Target, a phage gp6-like head-tail connector protein: MLELEVVKKHCRIEPDFTDDDSLLTLYIGAASRYVETWTRRKMYESETSEGYADDPDSILPGDDVKAAMLLLIGHWYENRETVSVGQAATDIPFTVESLLQPYKIYGI

Starting design, a 72-residue minibinder: DMLELLEFLYNALARNYKYNQRMLAEAEKRLAGRGEDREEAEEEIRMYRRNLARIEKELERLRELIEEERAQ

The two are predicted to dock like this:
Amino acid sequence: MLELEVVKKHCRIEPDFTDDDSLLTLYIGAASRYVETWTRRKMYESETSEGYADDPDSILPGDDVKAAMLLLIGHWYENRETVSVGQAATDIPFTVESLLQPYKIYGI
Amino acid sequence: DMLELLEFLYNALARNYKYNQRMLAEAEKRLAGRGEDREEAEEEIRMYRRNLARIEKELERLRELIEEERAQ
């Protein structure tokens, strides 16, 4: 799972500056949902999570997925005052989609 | 630390670059062969070539950031 401390470091936020912690926590959740929707997979925290073993369309937060989420959150955070949520969802960095491409479900 | 984070992002994109290289090579083989998928292969070749060019720019940018971080 992507930790808040890592997200803050990516956004260049001092560890003891907590004013945006709630916003970043919401971004972590939203990034997880974005990954699930885009890939058409359900994200599980680990291989031992309930339901994982029986789900052929699962995704784990491995390094590639974590990198994509960090880039997405950083993009949202940088634009938090100038871009609406809807606009932010349509102005996604190319690298986010590129990192997720290997996990995208094609076909049926 | 910041250097470790930048290297993490760099390595993820580098793996993605290699993924796109493999997919391009496979699409090129399909285009050179005889098959029903020639038009699809041509679309994939265009996509993977574009991806490779764009990822290369991001890797250069990250490399510069890493070097700046190492110099501090």

The site was mostly helical. The binder's first helix ran from target K9, H10 and R12, across A67 and L70 beside the acidic D63 and D64, to S98, L99 and P102. Its second helix lay against target F94 and T95. All structures and binding effects described here were computed, and none was measured. Each step modified the best design so far, called the incumbent.

The first step combined M2Y and E58K. Binder M2 had rested against target K9 and R12, and E58, on the second helix, against target T95. Predicted binding went sharply downward. The variant could not be placed reliably on the target, so neither change could be singled out.

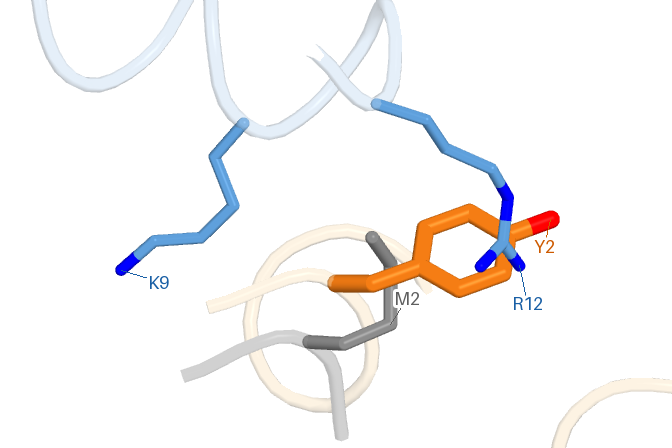
M2Y is laid onto the earlier pose, with the old side chain gray, the new one orange and target K9 and R12 blue. Each close-up shows one of several predicted models, with close polar atoms joined by dashes; some don't hold up in repeat predictions, and the text doesn't count them.

The next step paired L9Y with M47Y. L9, on the first helix, had touched target A67, while M47, on the second, only grazed target Q101. With both introduced, the computed verdict was severe impairment. No dependable pose emerged; tyrosine may have been too bulky for the nonpolar space around binder position 9.

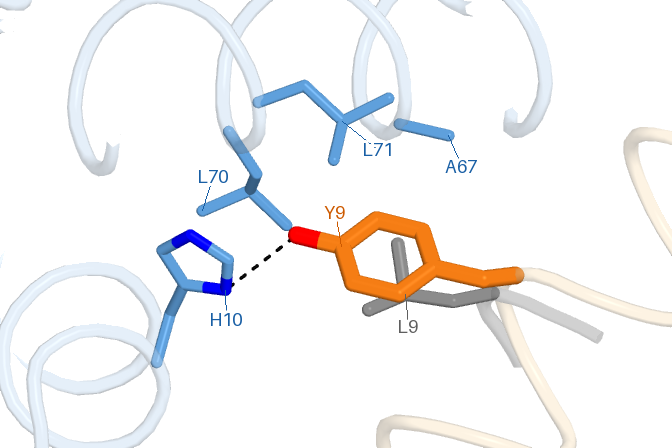
L9Y is shown with target H10, A67, L70 and L71.

E58A alone then shortened the side chain that met target T95. Carrying it, the binder was predicted to bind far less well than the incumbent. Its placement was uncertain, but this single change suggested that the glutamate mattered, either by reaching the target or by steadying the binder's own helices.

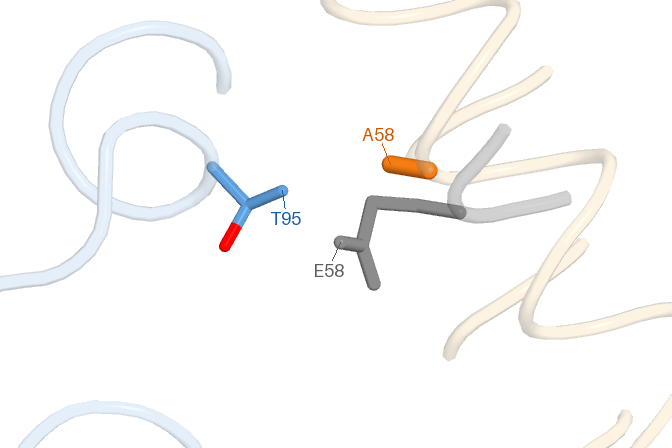
E58A is shown beside target T95.

R15G and E58L followed, replacing a first-helix arginine that formed a salt bridge with target D64 and the glutamate beside target T95. Together they rendered the modelled binder much less sticky, with no trustworthy pose. Glycine cannot form that bridge and tends to loosen helices, and leucine may have been a poor substitute for glutamate.

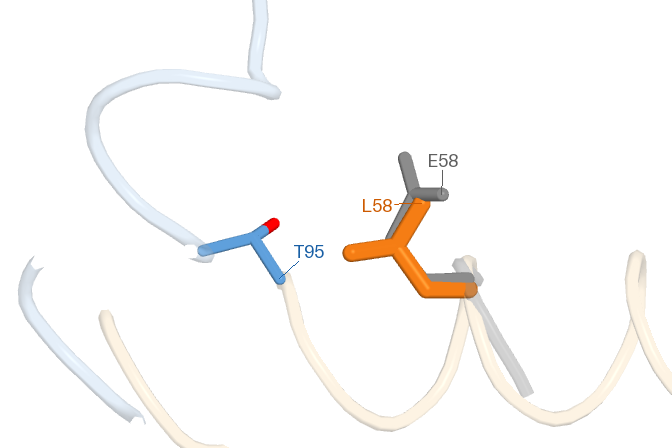
E58L is shown beside target T95.

D1W and L5Q altered the binder's N-terminal end, where D1 had brushed target K9 and L5 had leaned on target K9 and H10. For this variant, predicted binding deteriorated. Its contacts could not be assigned, but polar glutamine plausibly suited the lysine's hydrocarbon stem and the histidine ring less well than leucine did.

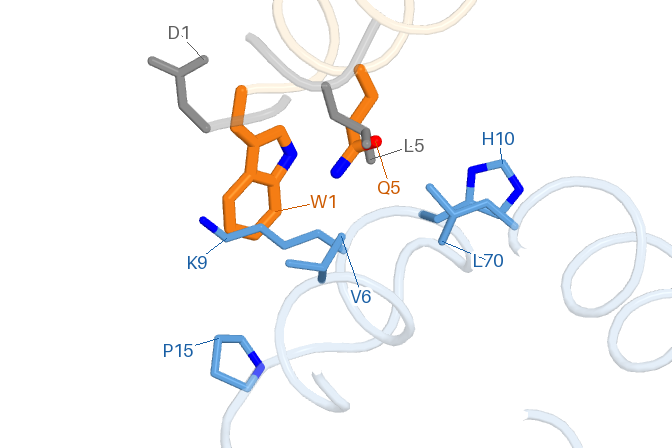
L5Q and D1W are shown with target V6, K9, H10, P15 and L70.

N51L was then combined with E58K, at second-helix positions that had met target F94 and T95, respectively. The direction of computed binding was steeply downward. No reliable complex was found. Since E58A had been costly alone, losing the glutamate might have been explanation enough.

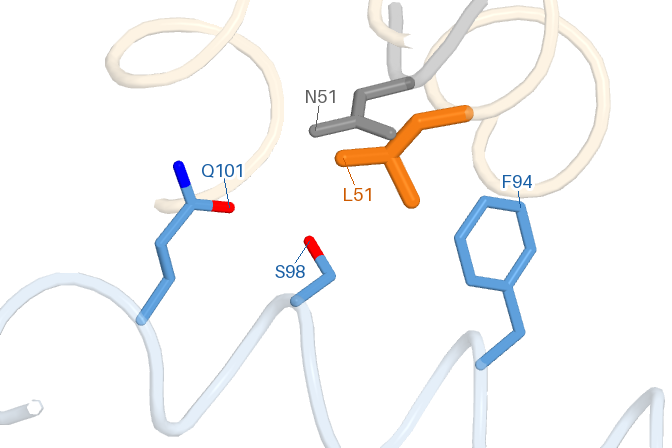
N51L is shown with target F94, S98 and Q101.

D1G and Y19N changed opposite ends of the first helix's contact strip: D1 had lightly touched target K9, and Y19 had lain against target P102. The predicted verdict was a large loss of binding. The pose was unresolved, though aromatic rings pair well with proline, and asparagine probably offered too little surface to replace one.

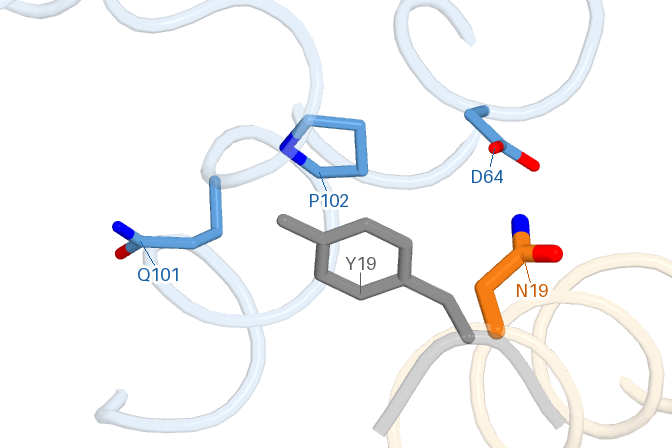
Y19N is shown with target D64, Q101 and P102.

Next came M2G and A12M. Binder M2 had contacted target K9 and R12, while binder A12 sat just within reach of target D63, D64, A67 and L99. Relative to the incumbent, the variant was greatly impaired in modelled binding, and it had no convincing pose. Methionine may have crowded a close approach between helices, while glycine removed a contacting side chain.

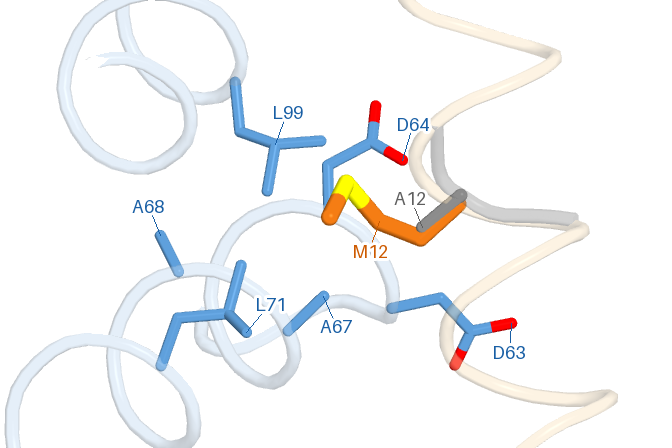
A12M is laid onto the earlier pose among target D63, D64, A67, A68, L71 and L99.

N51V and R54W replaced two second-helix residues that both lay against target F94. In the prediction, they made the binder far less sticky. New contacts could not be read. Valine's modest helix propensity or tryptophan's bulk could have been responsible. The starting design remained the incumbent.

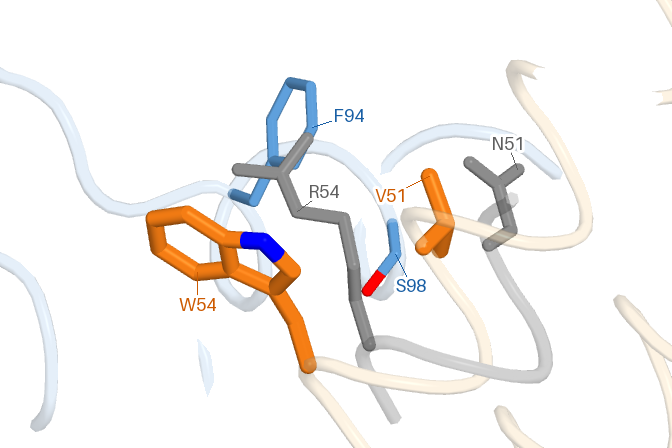
N51V and R54W are shown with target F94 and S98.

L65E placed an acid late in the second helix, where leucine had made no consistent target contact. Predicted binding improved greatly, and the variant became the incumbent. The glutamate had no persistent partner in this model either, so contacts did not explain the gain. Longer-range attraction to the target's basic patch around R12 was one possibility.

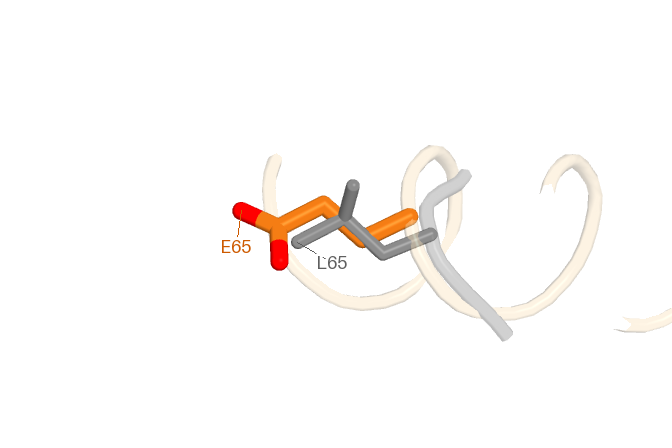
L65E is shown with no target residue near enough to draw.

On that background, Y19F and M47Q changed the ring against target P102 and the methionine that skimmed target Q101. Computed binding moved downward. F19 still met the proline, whereas Q47 made no lasting contact. Either the tyrosine hydroxyl or the methionine's light touch may have been useful.

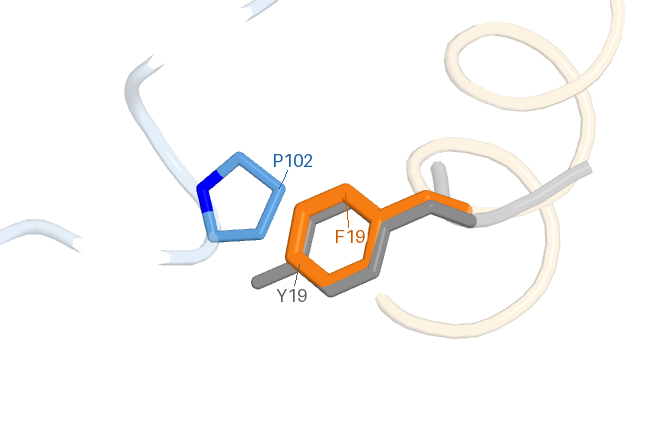
Y19F is shown beside target P102.

N51L was then tried alone, replacing the asparagine against target F94. With it introduced, the verdict for predicted binding was impairment. Leucine still touched F94, so the contacts gave no clear cause. The position may have preferred a polar side chain, with target S98 and Q101 nearby.

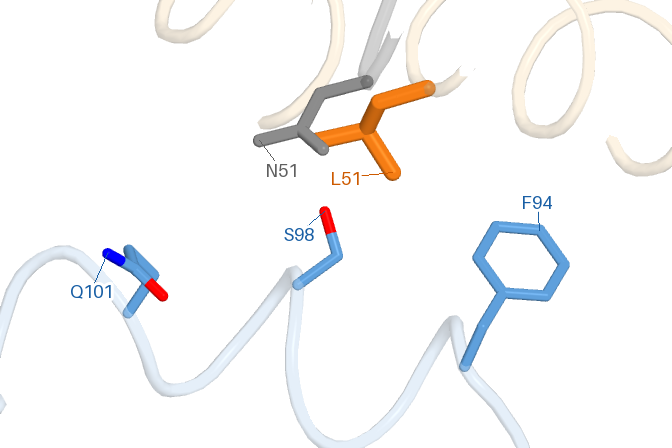
N51L is shown near target F94, S98 and Q101.

L9W and N16V both fell on the first helix. In the incumbent, L9 nestled against target A67 and L71, while N16 hydrogen-bonded to the backbone and side chain of target S98 and touched L99. Carrying the pair, the binder was expected to bind far more weakly, and no firm pose was obtained. Tryptophan may have overfilled its space, and valine's side chain could not supply those hydrogen bonds.

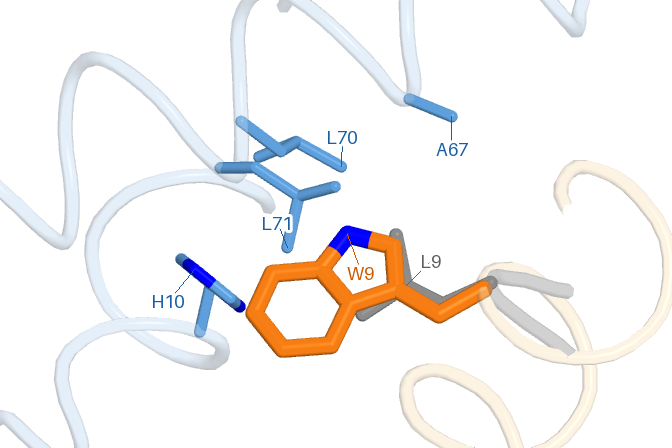
L9W is laid onto the earlier pose with target H10, A67, L70 and L71.

D1W and N16L replaced the aspartate at the edge of target K9 and the asparagine bonded to target S98. They left the modelled binder much less sticky and its position uncertain. Both nonpolar replacements of N16 had thus accompanied large losses, which suggested that its amide mattered, although neither was tested alone.

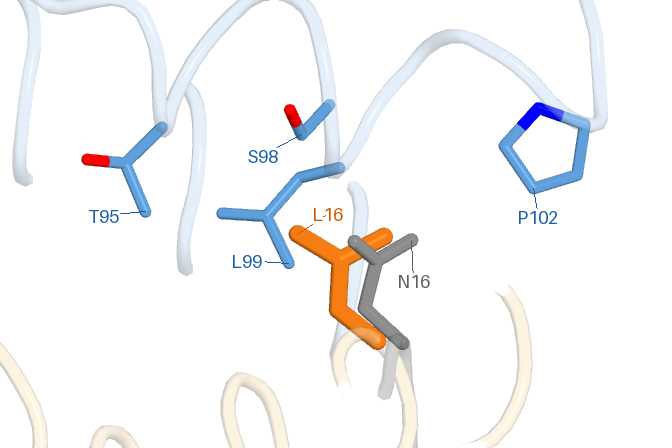
N16L is shown with target T95, S98, L99 and P102.

D1S and L5V put smaller residues where D1 had grazed target K9 and L5 had met target K9 and H10. For this variant, predicted binding improved, and both changes joined L65E in the incumbent. S1 and V5 kept those contacts, although binder M2 lost its contact with K9. Valine may have preserved a nonpolar fit that glutamine had not, but serine could also have contributed.

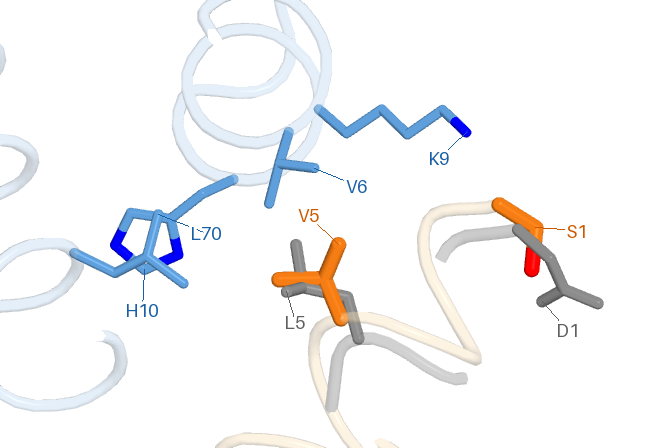
L5V and D1S are shown with target V6, K9, H10 and L70.

R54A and I55V trimmed two second-helix side chains that had pressed on target F94. Computed binding went upward, and both changes were kept. A54 still met F94, while V55 only brushed target T95 and S98. Elsewhere, binder R15 gained a salt bridge with target D63, and binder Y19 and N20 gained hydrogen bonds to target Q101 and S98, respectively. Binder L13 lost contact with target T95, N51 with target F94, and E69 its salt bridge with target R12. The smaller side chains probably let the helices settle differently.

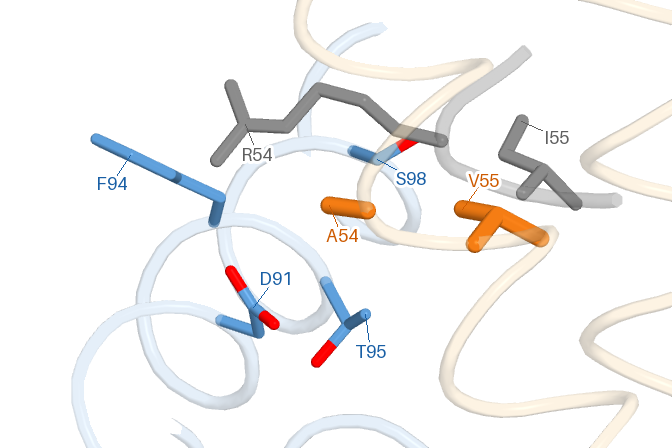
R54A and I55V are shown with target D91, F94, T95 and S98.

The best design overall carried D1S, L5V, R54A, I55V and L65E. It had a confidently modelled interface and was predicted to bind far better than the start.

Its sequence: SMLEVLEFLYNALARNYKYNQRMLAEAEKRLAGRGEDREEAEEEIRMYRRNLAAVEKELERLREEIEEERAQ

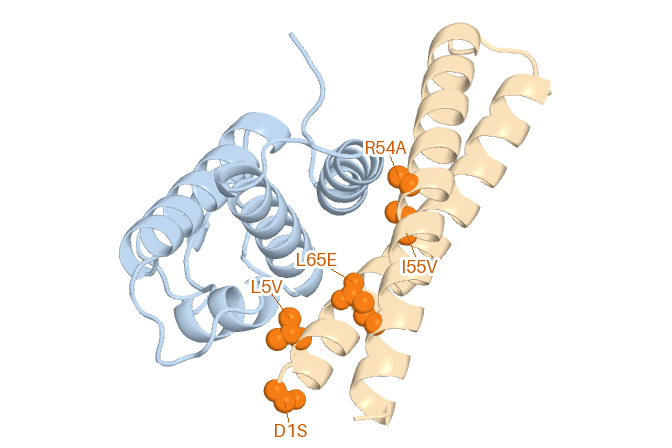
The whole final complex is shown with the target pale blue, the binder pale orange and the side chains that differ from the start as orange spheres.

Against this target, the predictions favored a nonpolar strip on the binder's first helix: M2 against target R12, V5 against target K9 and H10, F8 and L9 over the target surface around A67 and L70, and L13 against target L99. Polar contacts continued the strip, with R15 paired to target D63, the amides of N16 and N20 bonded to target S98, and Y19 supplying both a ring for target P102 and a hydrogen bond for Q101.

On the second helix, they favored polar N51 beside target S98, smaller residues at 54 and 55 together near target F94, and glutamate at 58 against target T95. Glutamate was also preferred at 65, where it formed a salt bridge with target R12 in the final model; binder R50 formed another with target E97. The predictions argued most directly against removing E58 or putting leucine at 51. Less certainly, because the changes came in pairs, they disfavored large aromatics at binder position 9, added bulk at 12 or 54, glycine at 2 or 15, nonpolar residues at 16 and the loss of tyrosine at 19.